# A nanobody against a phosphatase from Alteromonadales

Target phosphatase: MPKMLFSIVALITLITTAQASDHGLNTPLPGLKNYQVNNSKMVSSGLPTKNHFEKLKSLGVNKVVDLIPGDRSEQRSLMNSMQLTYHNIAVEWENPTLENFQDYVAIMQQYEQSDGVILTHCRLNWRGAVFTYLYQITHLKTPEEKAKQEMLAIWQPNETWQRFIDDVLAQY

Starting nanobody, numbered sequentially along the chain: QVQLVESGGGLVQAEGSLRLSCLVSGDDIDWVLMGWYRQAPGKQREFVARIFFNGTAEYADSVRGRFTISKDNSKKTLYLQMGSLQPEDTAVYYCRLLRDQAYWGQGTQVTVSS

All structures and changes in binding described here come from computation, not measurement.

## CDR2 and nearby CDR3 positions

The starting design is the first reference. Its Arg50, in CDR2, rests against the target's Gln102. What happens with glutamate in place of Arg50?

Prediction: Binding weakens greatly, and the mutant has no reliable pose. The reversed charge may be unwelcome near the target's acidic Glu99 and Asp103.

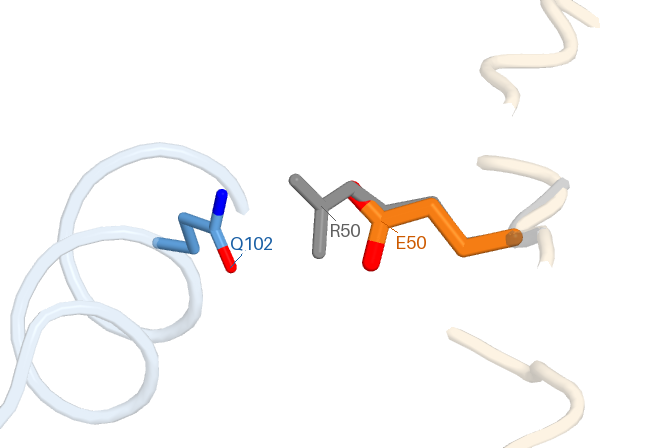
Glutamate in place of Arg50, overlaid on the reference pose by the target's Gln102, with the old side chain gray, the new one orange and target residues blue. Each close-up shows one of several predicted models, with close polar atoms joined by dashes; the description keeps to bonds found in a majority of the models.

The binder's Phe53 (CDR2) lies against the target's Gln110, and its Arg96 (CDR3) forms salt bridges with the target's Glu99 and Asp103. What about histidine in place of Phe53, with tyrosine in place of Arg96?

Prediction: The modelled interaction gets much weaker, with no dependable placement. Tyrosine cannot form salt bridges, a plausible cause, though histidine may contribute.

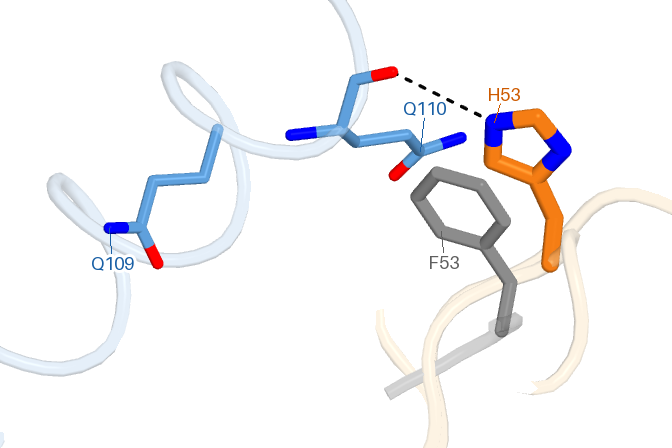
Histidine in place of Phe53, with the target's Gln109 and Gln110.

In CDR2, Phe52 touches the target's Ala106. In CDR3, Asp100 forms a salt bridge with the target's Arg76 and a backbone-to-backbone hydrogen bond with its Asn88. How do proline in place of Phe52 and glutamate in place of Asp100 fare together?

Prediction: The pair is expected to weaken binding sharply, leaving the pose uncertain. Proline could distort CDR2, or glutamate could be too long despite keeping the charge.

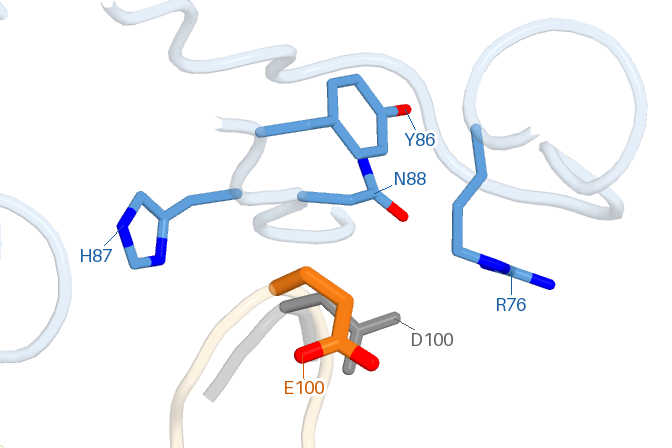
Glutamate in place of Asp100, with the target's Arg76, Tyr86, His87 and Asn88.

What does valine in place of the binder's Phe53 do, where the ring meets the target's Gln110?

Prediction: Modelled binding weakens, and no clear pose emerges. Valine is hydrophobic too, but probably lacks the ring's reach and flat surface.

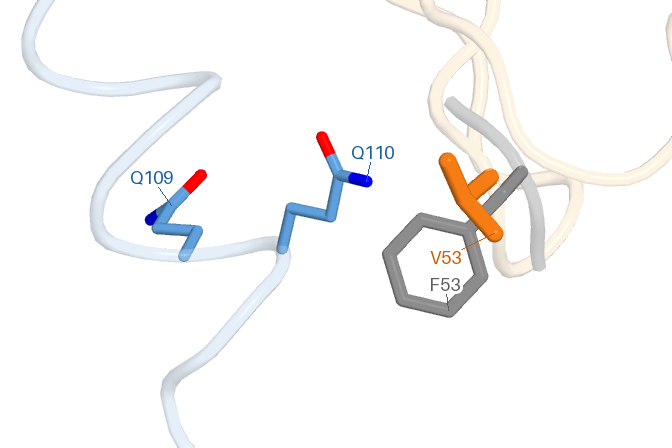
Valine in place of Phe53, overlaid on the reference pose by the target's Gln109 and Gln110.

## The target strand and the loops around it

The binder's Asp100 links the target's helical Arg76 and the strand bearing Asn88. What follows from glutamine in place of Asp100?

Prediction: This mutation is predicted to weaken binding severely, and the complex is poorly defined. Glutamine is both neutral and longer, and this mutant cannot separate those effects.

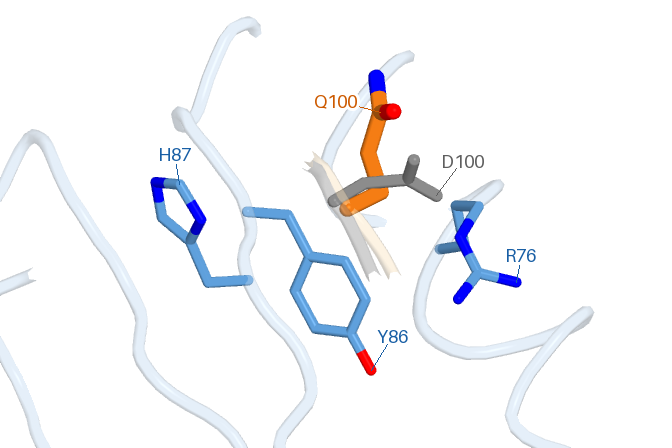
Glutamine in place of Asp100, overlaid on the reference pose by the target's Arg76, Tyr86 and His87.

And tyrosine in place of Asp100, at the same contacts with the target's Arg76 and Asn88?

Prediction: The modelled interaction is far weaker, again without a trustworthy pose. A bulky ring may not fit where the two backbones approach closely.

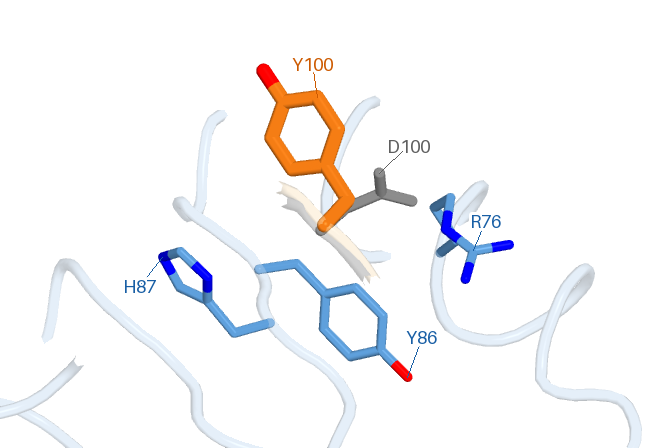
Tyrosine in place of Asp100, with the target's Arg76, Tyr86 and His87.

The binder's Asp30 (CDR1) has no lasting target contact, while Arg99 (CDR3) makes a backbone hydrogen bond to the target's His87. What comes of glycine in place of Asp30 and tyrosine in place of Arg99?

Prediction: Together they are predicted to strengthen binding greatly, and this mutant becomes the reference. Tyr99 keeps the hydrogen bond and also lies against His87, while Gly30 makes no regular contact. The binder's Val32 now meets the target's Ala106 and Ile107, and its Arg50 leaves the target's Gln102. Ring packing and a more flexible CDR1 could both help, but neither mutation is tested alone.

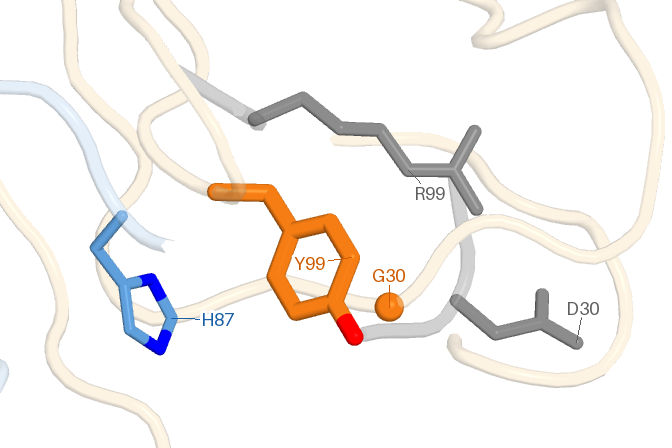
Tyrosine in place of Arg99 and glycine in place of Asp30, with the target's His87.

The binder's Glu58 (CDR2) has no consistent partner, and Leu98 (CDR3) sits against the target's Asp103 and Ile107. What about leucine in place of Glu58, with arginine in place of Leu98?

Prediction: Computed binding is much weaker, and the pose is unresolved. A long, charged side chain probably suits the greasy Ile107 poorly, even with Asp103 nearby, though Leu58 may share the blame.

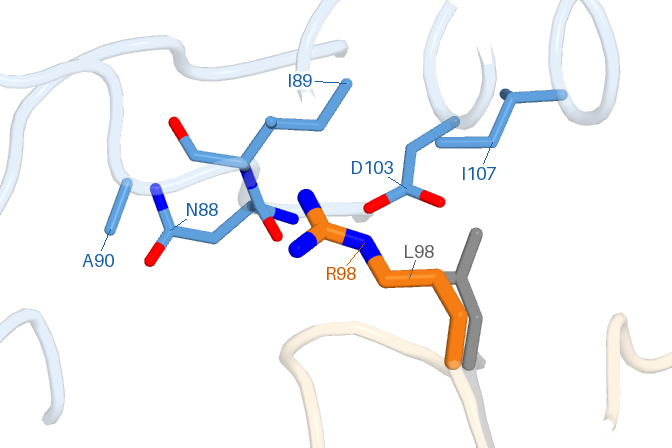
Arginine in place of Leu98, overlaid on the reference pose by target residues including Asn88, Asp103 and Ile107.

In CDR3, Asp100 still holds the target's Arg76 and Asn88, while Ala102 has no stable contact. What happens with threonine in place of Asp100 and valine in place of Ala102?

Prediction: The modelled interaction gets stronger, so both mutations join the reference. Thr100 loses the salt bridge but keeps the backbone bond, and Val102 grazes the target's Asn88 and Asp103. Shortness may matter more than charge at position 100, although either mutation could supply the gain.

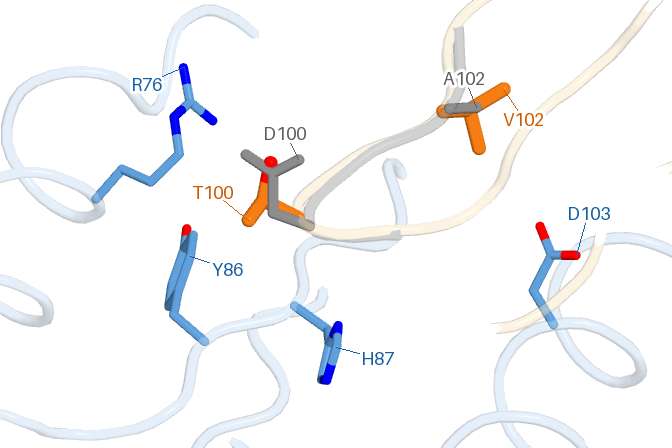
Threonine in place of Asp100 and valine in place of Ala102, with the target's Arg76, Tyr86, His87 and Asp103.

## The target's helical face

The binder's Val32 (CDR1) nestles against the target's Ala106, Ile107 and Gln110, and Phe53 also touches Gln110. How do leucine in place of Val32 and tyrosine in place of Phe53 fare?

Prediction: They are predicted to weaken binding. Tyr53 keeps its contact, while Leu32 retains Ile107 and Gln110 but trades Ala106 for the target's His87. Leucine may fit the helix less snugly, though the added hydroxyl at 53 cannot be excluded as the cause.

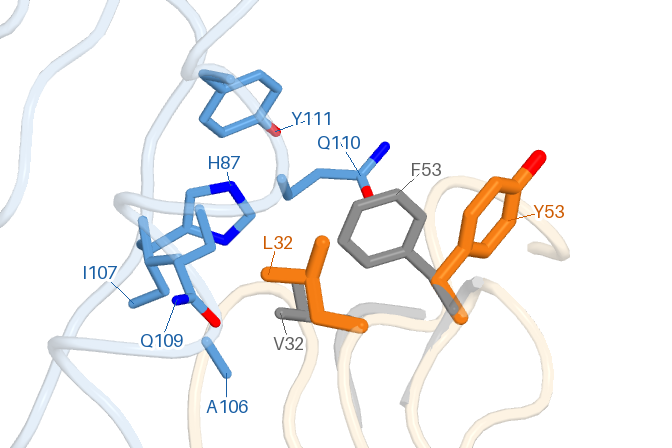
Leucine in place of Val32 and tyrosine in place of Phe53, with target residues including His87, Ala106, Ile107 and Gln110.

What does tryptophan in place of the binder's Leu98 do against the target's Asp103 and Ile107?

Prediction: Modelled binding weakens substantially. Trp98 keeps both contacts, hydrogen-bonds to Asp103 and reaches the target's Ala106, but the nanobody shifts. Its Arg50 meets Ala106 and its Phe52 meets the target's Gln109 and Gln110, while its Val32 loses hold of the helix. The large ring seems to buy local contacts at the expense of overall fit.

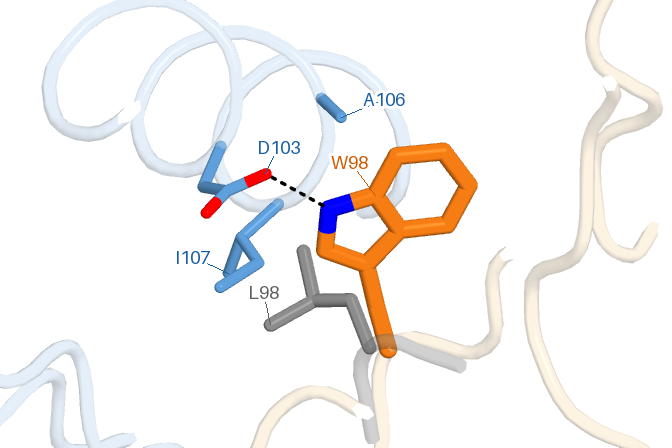
Tryptophan in place of Leu98, with the target's Asp103, Ala106 and Ile107.

The binder's Arg96 pairs with the target's Glu99 and Asp103, and Thr100 bonds to the backbone of the target's Asn88. What about tyrosine in place of both Arg96 and Thr100?

Prediction: The computed interaction gets far weaker, with no settled pose. Tyr100 alone was already costly in the starting design, so the loss cannot be pinned on the missing arginine.

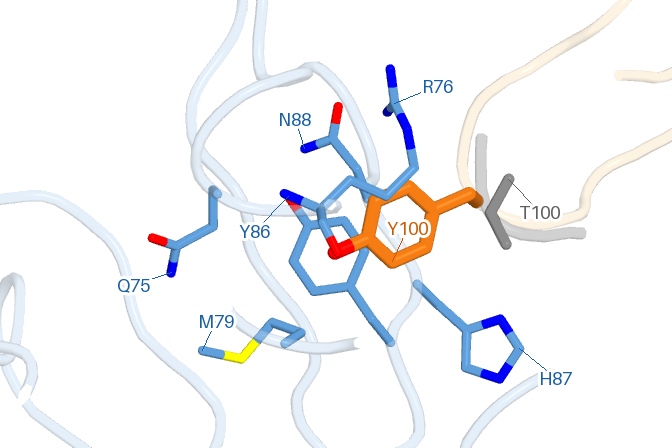
Tyrosine in place of Thr100, overlaid on the reference pose by target residues including Arg76, Tyr86 and Asn88.

## The rim of the interface

In CDR3, Gln101 hydrogen-bonds to the target's Arg76. What follows from isoleucine in place of Gln101?

Prediction: Binding is expected to weaken. Ile101 only brushes the target's Arg76 and Asn88, and the binder's Thr100 gains contact with the target's Tyr86. That packing apparently does not repay the lost hydrogen bond.

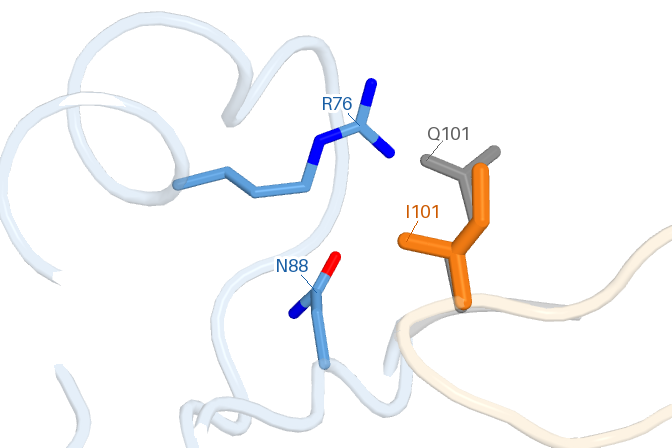
Isoleucine in place of Gln101, with the target's Arg76 and Asn88.

What happens at the target's Gln110 with tryptophan in place of the binder's Phe53?

Prediction: Modelled binding is essentially unchanged, and the reference stays. Trp53 spreads across the target's Ala106, Gln109 and Gln110, so there seems to be room for a larger ring but little reward.

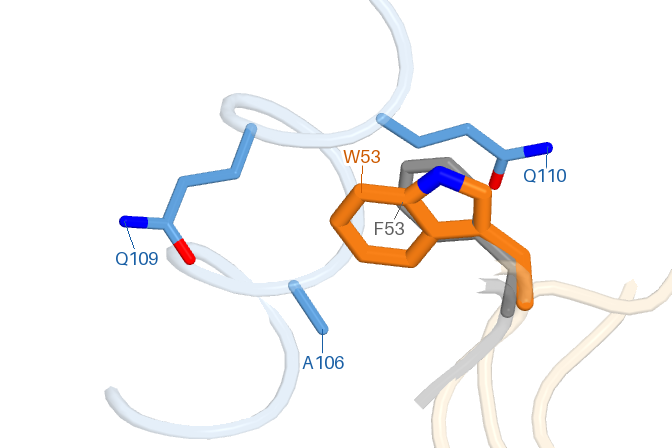
Tryptophan in place of Phe53, with the target's Ala106, Gln109 and Gln110.

Thr56, in CDR2, has no regular contact with the target. What does aspartate in place of Thr56 do?

Prediction: The modelled interaction holds level, and the mutation is not kept. Asp56 also finds no partner, so its charge probably faces solvent.

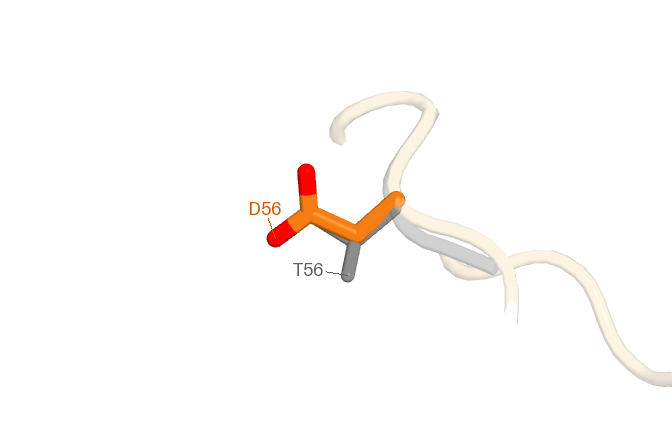
Aspartate in place of Thr56, with no target residue near enough to draw.

The binder's Phe53 touches the target's Gln110, and Thr100 bonds to the target's Asn88. What about tryptophan in place of Phe53, with aspartate in place of Thr100?

Prediction: Computed binding stays about the same, as does the reference. Trp53 touches Gln110, which the binder's Val32 no longer reaches. Asp100 keeps the backbone bond and restores the salt bridge with the target's Arg76. Since Trp53 alone was neutral, aspartate and threonine appear similarly suitable here.

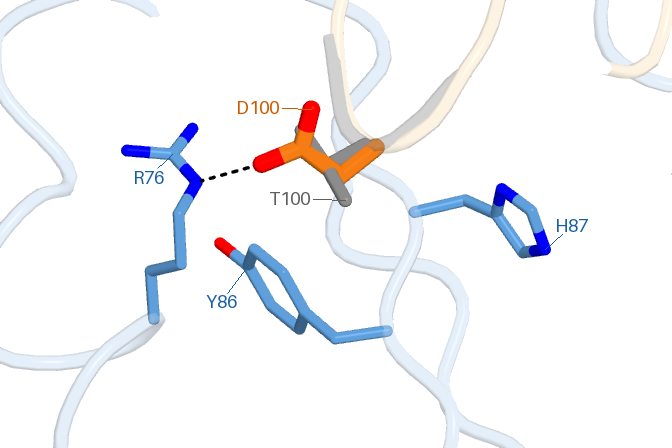
Aspartate in place of Thr100, with the target's Arg76, Tyr86 and His87.

Asp28, in CDR1, makes no sustained target contact. What comes of valine in place of Asp28?

Prediction: It is predicted to strengthen binding, and the mutant becomes the reference. Val28 has no steady partner either, but the binder's Trp31 gains a backbone hydrogen bond to the target's Gln110. The effect is probably indirect, perhaps through the shape of CDR1.

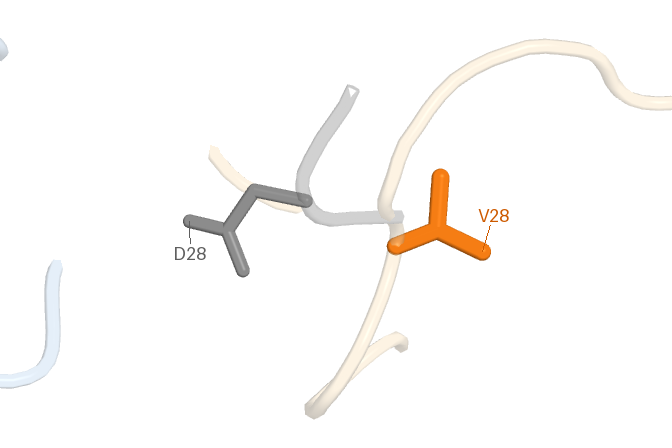
Valine in place of Asp28, with the earlier binder overlaid on the mutant's pose and no target residue near enough to draw.

## What this target wants from a binder

The best design overall carries Val28, Gly30, Tyr99, Thr100 and Val102. It has a confidently modelled interface and is predicted to bind much more strongly than the starting nanobody.

Final sequence: QVQLVESGGGLVQAEGSLRLSCLVSGDVIGWVLMGWYRQAPGKQREFVARIFFNGTAEYADSVRGRFTISKDNSKKTLYLQMGSLQPEDTAVYYCRLLYTQVYWGQGTQVTVSS

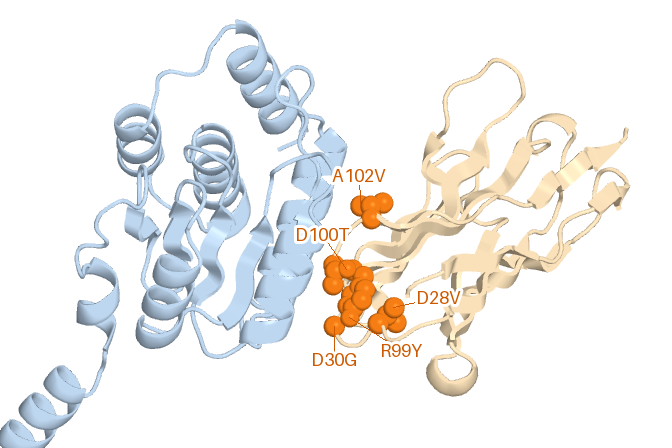
The final complex, with the target pale blue, the binder pale orange and side chains that differ from the start as orange spheres.

Along the target strand, the predictions favor CDR3 backbone bonds to His87 and Asn88. Tyrosine suits binder position 99, and position 100 appears to need a short side chain, threonine or aspartate, rather than glutamine or tyrosine. Position 101 does better with glutamine, which hydrogen-bonds to the target's Arg76, than with isoleucine.

At the target's acidic Glu99 and Asp103, the models support keeping the binder's Arg96, although it is never replaced alone. The framework residue Tyr37 adds a hydrogen bond to Glu99. Glutamate at binder position 50 is disfavored.

Over the target's Ala106, Ile107 and Gln110, the predictions favor the binder's modestly sized Val32 and Leu98, with Phe52 alongside and a large ring at 53. They argue against valine at 53 and against bulk at 98, where added contacts come with a shifted pose. They also favor the CDR1 that carries Val28 and Gly30 instead of aspartates, a reminder that positions without direct contacts can matter.